The target is a NIPSNAP family protein from Chloroflexota.

Target sequence: MGGCGAARVTVRLDSAPPVWLYAPHRRQTKPDILGARPVIYDMRTYDIAVGQVPKYLEAVDKVGLKVREDHGIKLAGWYYTDIGTLNRVVHIWAYEDYAHYEKARAAFRSDPRWVNEYQPMTRGLILKQSTQMMNAAPFSPQP

Starting antibody Fv, numbered sequentially along each chain: VH: EVKLHQSGAELVNPGASVKISCKAPGYSLSDYATEWVKQRPGHGLEWIGEIFVQYDSINYNEKFKDKATFTADTSSNTAYMQLSSLTSDDSAVYYCAKHSLQYWGQGTTVTVSS VL: DIELTQSPSSMYASLGERVTITCKASQDIDEDLNWFQQKPGKSPKTLIYHAESLMDGVPSRFSGSGSGQDYSLIISSLEFEDMGIYYCLQGWYVPLTFGGGTKLELK

The predicted pose of the binder on its target:
Amino acid sequence: MGGCGAARVTVRLDSAPPVWLYAPHRRQTKPDILGARPVIYDMRTYDIAVGQVPKYLEAVDKVGLKVREDHGIKLAGWYYTDIGTLNRVVHIWAYEDYAHYEKARAAFRSDPRWVNEYQPMTRGLILKQSTQMMNAAPFSPQP
Amino acid sequence: EVKLHQSGAELVNPGASVKISCKAPGYSLSDYATEWVKQRPGHGLEWIGEIFVQYDSINYNEKFKDKATFTADTSSNTAYMQLSSLTSDDSAVYYCAKHSLQYWGQGTTVTVSS
Amino acid sequence: DIELTQSPSSMYASLGERVTITCKASQDIDEDLNWFQQKPGKSPKTLIYHAESLMDGVPSRFSGSGSGQDYSLIISSLEFEDMGIYYCLQGWYVPLTFGGGTKLELK
Repeated sequence: MGGCGAARVTVRLDSAPPVWLYAPHRRQTKPDILGARPVIYDMRTYDIAVGQVPKYLEAVDKVGLKVREDHGIKLAGWYYTDIGTLNRVVHIWAYEDYAHYEKARAAFRSDPRWVNEYQPMTRGLILKQSTQMMNAAPFSPQP
Repeated sequence: EVKLHQSGAELVNPGASVKISCKAPGYSLSDYATEWVKQRPGHGLEWIGEIFVQYDSINYNEKFKDKATFTADTSSNTAYMQLSSLTSDDSAVYYCAKHSLQYWGQGTTVTVSS
Repeated sequence: DIELTQSPSSMYASLGERVTITCKASQDIDEDLNWFQQKPGKSPKTLIYHAESLMDGVPSRFSGSGSGQDYSLIISSLEFEDMGIYYCLQGWYVPLTFGGGTKLELK
């Protein structure tokens, strides 16, 4: 199952994961210890216009976070740089699987609060973006 | 039903200015961004920019930053775009639209005499 | 500026035919791709926003798909009223930019 971008692709859970995820001892363990945990993570990295991270945070705080939460998307972490590449934000969102990812993203992007309020609040602030769909290591905190 | 109502057609001389109005009788102008778009006859569409009064946000397409000026009068629920120093290249239909370009005004034709 | 390349620039199609129009962005626009229809002498009408979300009142024969840089508008069974010019628009980066348009004509 090949597709461009994680948002439009239904990916089988077992696509080429790291070798340690296939270790026989882990695969032989009853899945109850992994039940109900989010399976996949969307890590979003944006370069923000110089000096505008506070304005971007305001949009997230006032609108963006609530919209995503209402559509079943859990925040796993939200960070911005202090040292290194300045004006960069990294935020990570948890989804149950790729079917949930596709459904939930379609829903929140069509939400009137996103379309009419969030988008104009953030217009012009994102200069560059990248996304990575990720798995959690067994020791990662659960959101 | 939400509709945007624009001022009527303008025939103007080169070098003059024109001010196009956009009324939003179905919603408060301050609650939504107002978009402005240019379309020349037989050409595609160009985004001029947007104004969102509630957040003191104005974004211009750099191409139009010295051509267009956006204002809004919340008491009359009207957005405005002023076009200055008009040339024949400014002859076009100009649209206002509700945020995300989901709902469009009827357009205002500006003709700059040659 | 993000360049949107629409294909084809024009086409003829028969009633009942499945029509596909594509829009390719010069970089990833995070599915913030919108589709408009414009009939002669009228303002544009929004069909689809955010790649796949259908505007209220738009017939279900219209659909959108895509991600990253590659997007499509599909008309499952062409009707006479569907003739006109179709534009894509990306809303992720300032300035917002439109595709060059696709003129759809009855064969």

Nothing here was measured in the lab: both the structures and the effect of each edit are computed.

In the first trial, the binder carrying L:D30->Q shows a large predicted loss of affinity against the starting design, our baseline. (H: and L: mark the binder's heavy and light chains; target residues have no prefix.) The CDR-L1 aspartate forms salt bridges with R44, on a strand, and R105, on a helix. With glutamine the complex cannot be placed reliably, so we can only infer that these arginines need a negative partner.

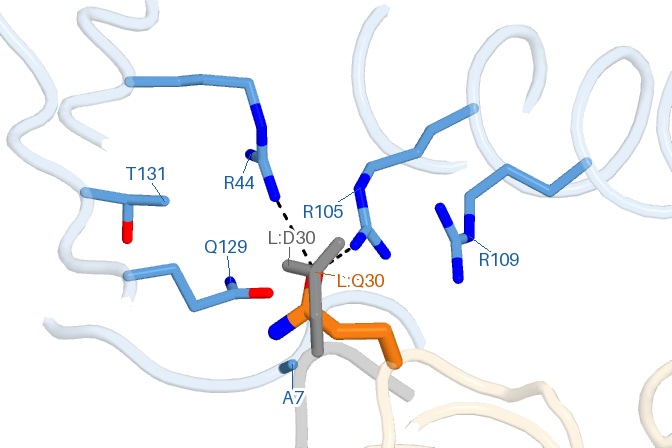
L:D30->Q near R44 and R105, with the old side chain gray, the new one orange and target residues blue. Each close-up shows one of several predicted models, with close polar atoms joined by dashes; the text follows the consensus of the predictions, so the two can differ.

For the variant combining H:D31->Y, H:F52->Y and L:E31->Q, we'd expect weaker binding than the baseline's. H:31 only grazes N116 either way. H:Y52 keeps the contact with P120 but trades packing against E117 for a hydrogen bond to the N116 backbone. L:Q31 replaces salt bridges to R105 and R109 with a hydrogen bond to R109, and the L:G91 backbone lets go of R123. The lost charge is a plausible cause, but is not isolated.

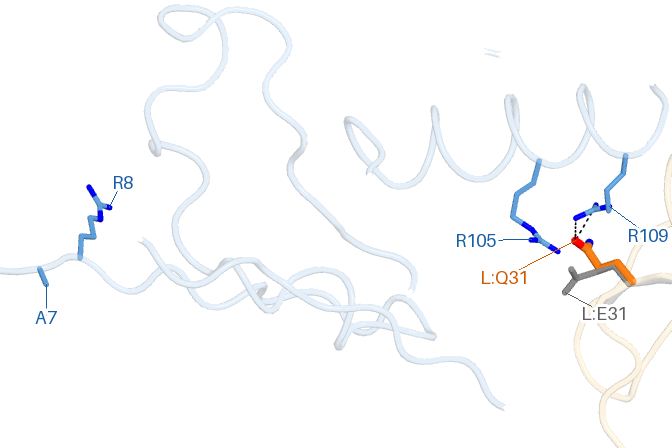
L:E31->Q beside R105 and R109.

It seems that L:S53->A is inconsequential for predicted binding. This CDR-L2 serine merely brushes A106 and S110, and alanine makes no lasting contact. L:D28 also loses its hydrogen bond to Q129, and L:Y93 its contact with L127, at no evident cost. The baseline stays.

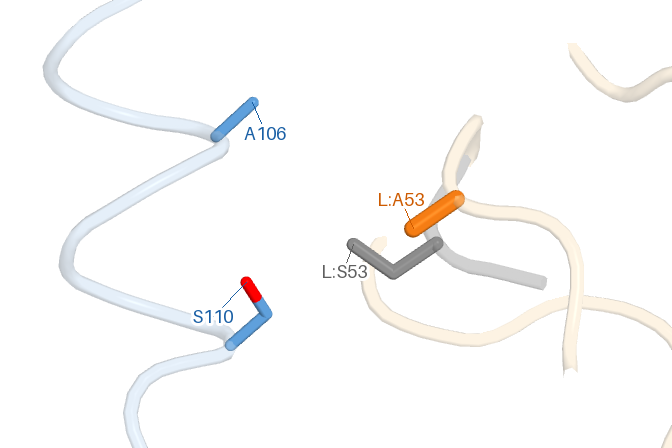
L:S53->A near A106 and S110.

If H:H99->S is made, the binder is predicted to bind better. The CDR-H3 histidine rests against N116; serine keeps that contact and adds a hydrogen bond. H:S100 gains a hydrogen bond to R123 and H:Q102 meets V115, although L:D28 loses its bond to Q129. The smaller residue may let the loop settle against the helix. This becomes the baseline.

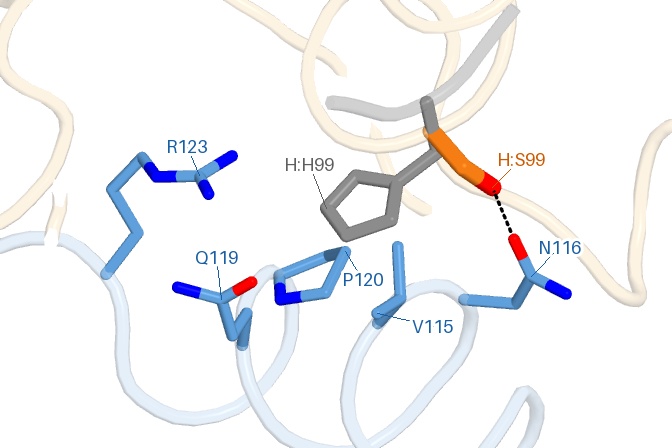
H:H99->S with V115, N116 and R123.

When H:Y55->V is modeled, the complex is destabilized. The CDR-H2 tyrosine hydrogen-bonds to E117 and lies against M121. Valine keeps only M121, and H:F52 also loses E117. A short, branched side chain probably cannot span this stretch of helix.

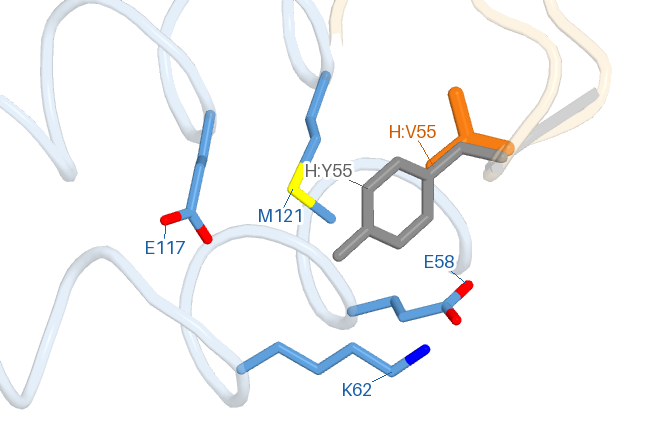
H:Y55->V near E117 and M121.

The predicted interaction is unaffected by L:D28->N. Either residue only skims Q129, so this CDR-L1 charge appears dispensable. L:H50 loses its hydrogen bond to the R109 backbone without apparent penalty, and the baseline is unchanged.

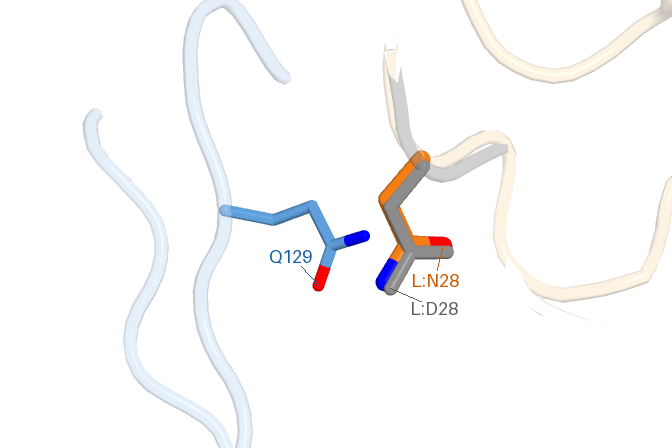
L:D28->N beside Q129.

Compared with the baseline, the binder carrying H:Y32->A, H:F52->A and L:D28->N shows a predicted gain in affinity. H:A32, in CDR-H1, still contacts N116, while H:A52, in CDR-H2, gives up E117 and retains only a glancing contact with P120. L:N28 now hydrogen-bonds to Q129. Around them, H:Y55 reaches P120, H:S100 bonds to Q119, and H:N59 swaps a hydrogen bond to the R123 backbone for packing against that residue. H:S99 and H:Q102 lose their packing against N116 and V115.

Since L:D28->N alone was neutral, removing the rings may allow a better fit, but neither alanine can be credited individually. All three edits enter the baseline.

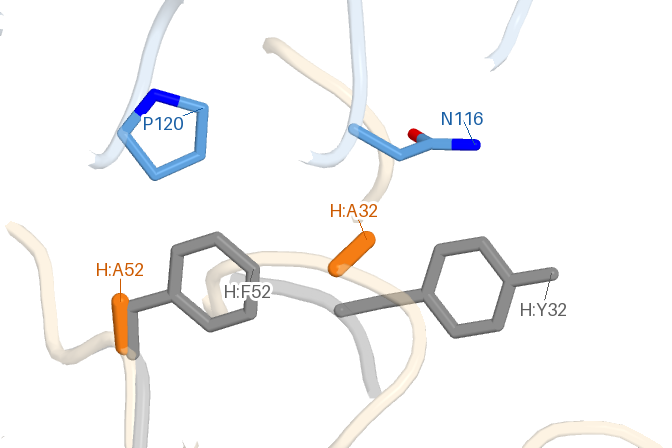
H:F52->A and H:Y32->A near N116 and P120, with the old binder laid onto the new pose.

For H:Y55->F, we'd expect binding on par with the baseline's. By now the tyrosine lies across E117, P120 and M121 without a hydrogen bond, and phenylalanine covers the same residues. The ring seems to matter more than the hydroxyl. Tyrosine stays.

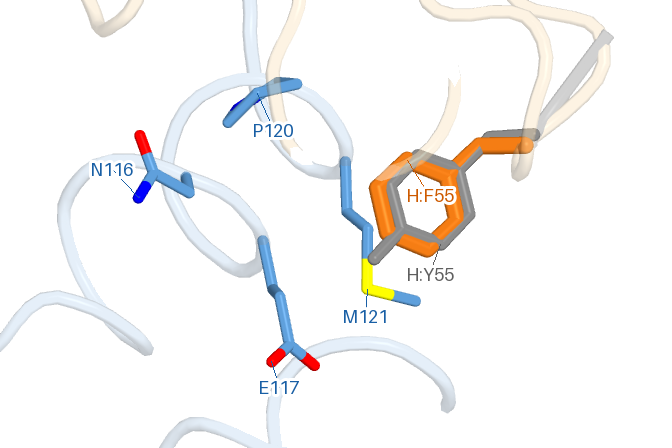
H:Y55->F with E117, P120 and M121.

L:W92->F appears to make no real difference to predicted binding. The CDR-L3 tryptophan touches Y46, I126 and Q129. The smaller ring loses Y46 but holds the other two, which seems sufficient. The edit is not kept.

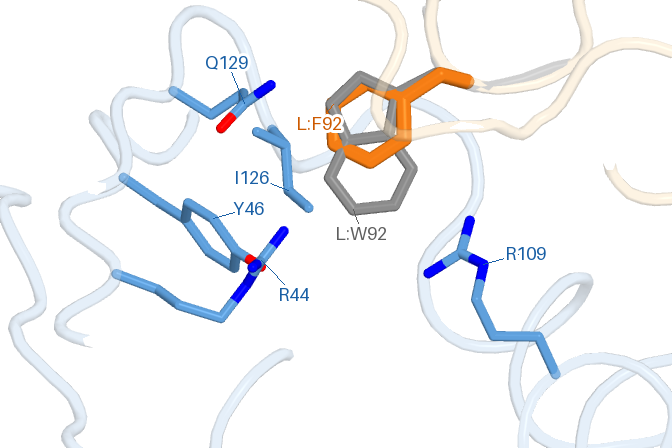
L:W92->F among Y46, I126 and Q129.

With L:L96->F, the binder should bind about equally well in the model. Both CDR-L3 side chains lean on R123. With the ring, R123 loses its salt bridge to H:E35 and its hydrogen bond to the L:G91 backbone, and H:S100 releases Q119. The contacts do not explain why this costs so little. Leucine remains.

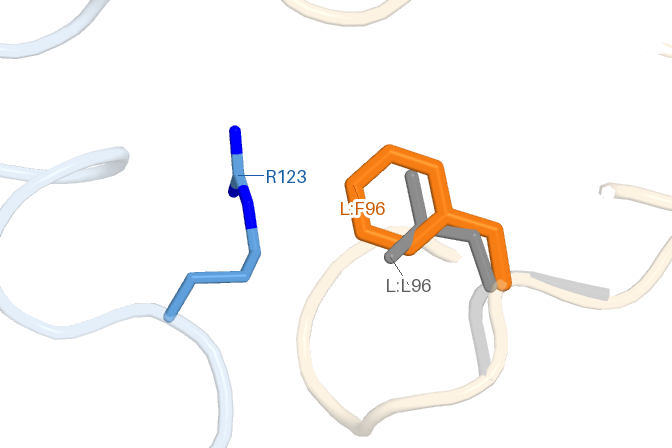
L:L96->F beside R123.

Modeling H:Y55->W leaves the complex about as stable as the baseline. Tryptophan covers P120 and M121 and hydrogen-bonds to the E117 backbone. H:N59 regains its bond to the R123 backbone, while H:S100 loses Q119 and L:Y93 loses L127. A larger aromatic evidently fits without advantage, and is not adopted.

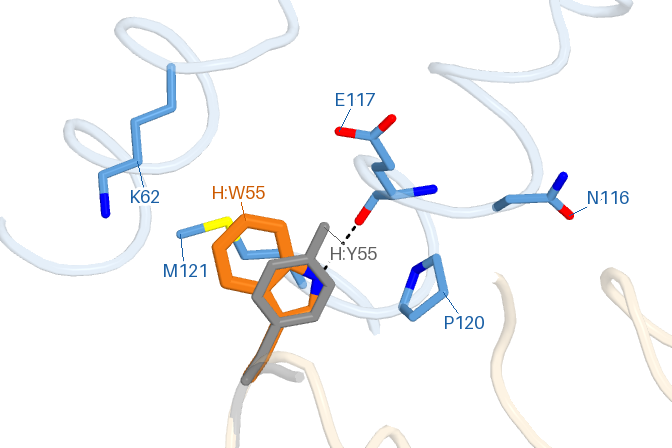
H:Y55->W with E117, P120 and M121.

With L:Y49->L, the predicted interaction benefits. This framework tyrosine sits against S110, whereas leucine has no persistent target contact. H:Q102 now meets V115 and hydrogen-bonds to N116, while H:S99 loses its own bond to N116. The gain is probably indirect, perhaps from giving CDR-H3 room. This is the new baseline.

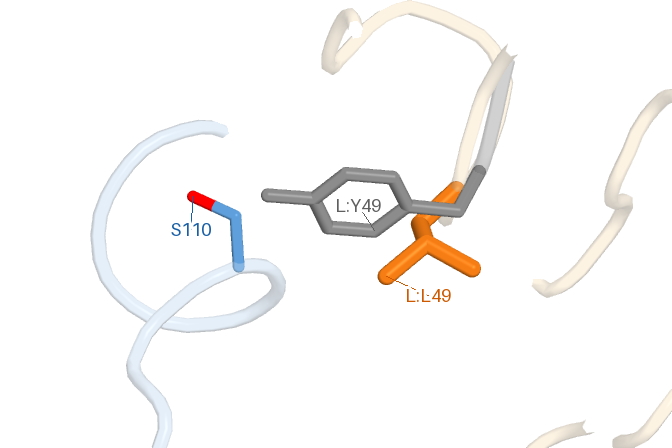
L:Y49->L near S110.

Against this baseline, the binder carrying L:W92->F shows essentially no change in predicted affinity. Again the ring keeps I126 and Q129 and gives up Y46, and this time H:Y55 slips off P120. Reaching Y46 looks optional in both backgrounds. Tryptophan stays.

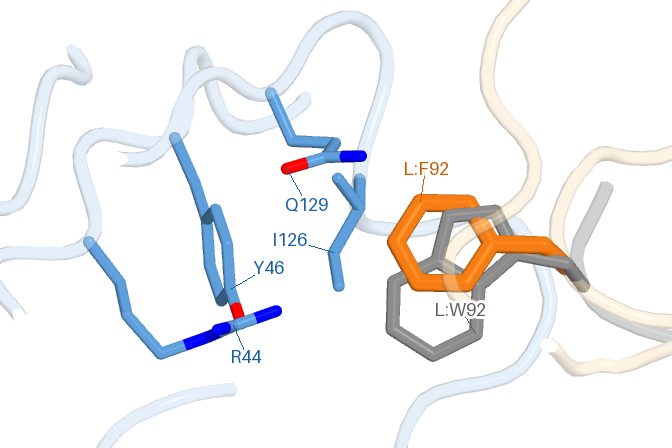
L:W92->F near Y46, I126 and Q129.

For H:E50->Q, H:Y55->R and H:S99->A together, we'd expect weaker binding than the baseline's. H:Q50, in CDR-H2, touches P120 but turns a salt bridge with R123 into a hydrogen bond. H:R55 forms a salt bridge with E117 and keeps M121, but leaves P120. H:A99 rests on N116, which serine was only brushing. H:S100 gains a bond to the V115 backbone, while H:N59 and L:G91 both lose R123. A looser hold on R123 or the missing ring could be responsible; the trial cannot separate them.

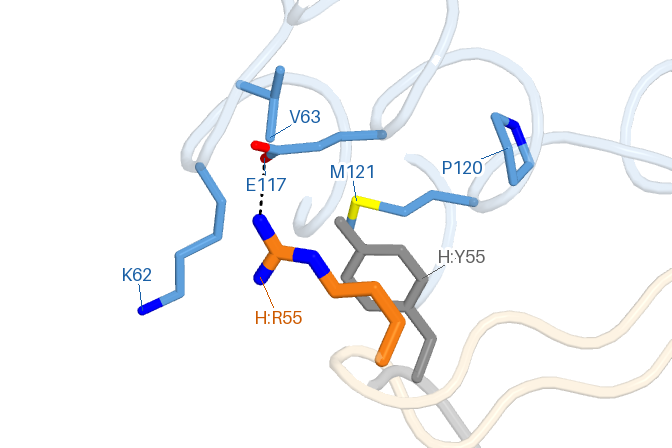
H:Y55->R with E117, P120 and M121.

L:L96->R seems unfavorable to predicted binding. The arginine still lies against R123, but brings a positive charge close to it, and H:Y55 loses P120. Since phenylalanine was tolerated here, repulsion is a likelier explanation than bulk.

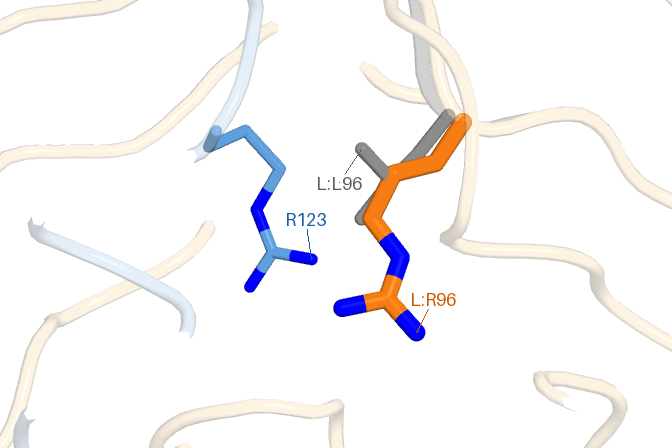
L:L96->R beside R123.

If L:Y93->S is made, the binder is predicted to bind far worse. The CDR-L3 tyrosine covers I126 and L127, where a target loop runs into a strand; serine leaves both and only grazes R123. H:Y55 loses P120 and H:N59 loses R123. New hydrogen bonds from H:Y55 to E117 and H:S100 to R123, and an H:E50 contact with P120, do not compensate, which suggests that covering this hydrophobic patch matters greatly.

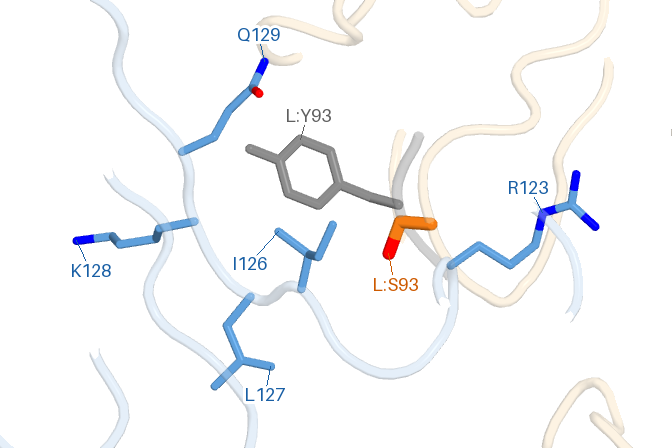
L:Y93->S near R123, I126 and L127.

The best design carries H:Y32->A, H:F52->A, H:H99->S, L:D28->N and L:Y49->L. It is predicted to bind far better than the start, with a confidently modeled interface.

Its sequence: VH: EVKLHQSGAELVNPGASVKISCKAPGYSLSDAATEWVKQRPGHGLEWIGEIAVQYDSINYNEKFKDKATFTADTSSNTAYMQLSSLTSDDSAVYYCAKSSLQYWGQGTTVTVSS VL: DIELTQSPSSMYASLGERVTITCKASQNIDEDLNWFQQKPGKSPKTLILHAESLMDGVPSRFSGSGSGQDYSLIISSLEFEDMGIYYCLQGWYVPLTFGGGTKLELK

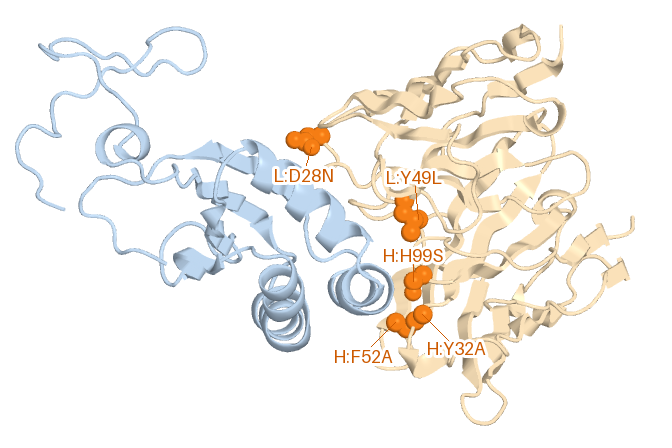
The whole final complex, with the target pale blue, the binder pale orange and side chains that differ from the start as orange spheres.

For this target, the predictions favor acidic side chains facing its arginines: L:D30 for R44 and R105, L:E31 for R105 and R109, and H:E35 and H:E50 for R123. Only L:D30 was tested alone, so the case for it is strongest. They also favor aromatic cover from L:Y93 over I126 and L127, and from H:55 over E117, P120 and M121, where tyrosine, phenylalanine and tryptophan all serve. L:92 accepts tryptophan or phenylalanine, and L:96 leucine or phenylalanine.

Smaller residues are favored at H:99 and L:49, and at H:32 and H:52 as tested together with L:D28->N, possibly because they let neighbors settle against the helical stretch from V115 to M121. The changes to avoid are neutralizing L:D30, replacing the rings at L:93 or H:55 with short side chains, and putting a positive charge at L:96 beside R123.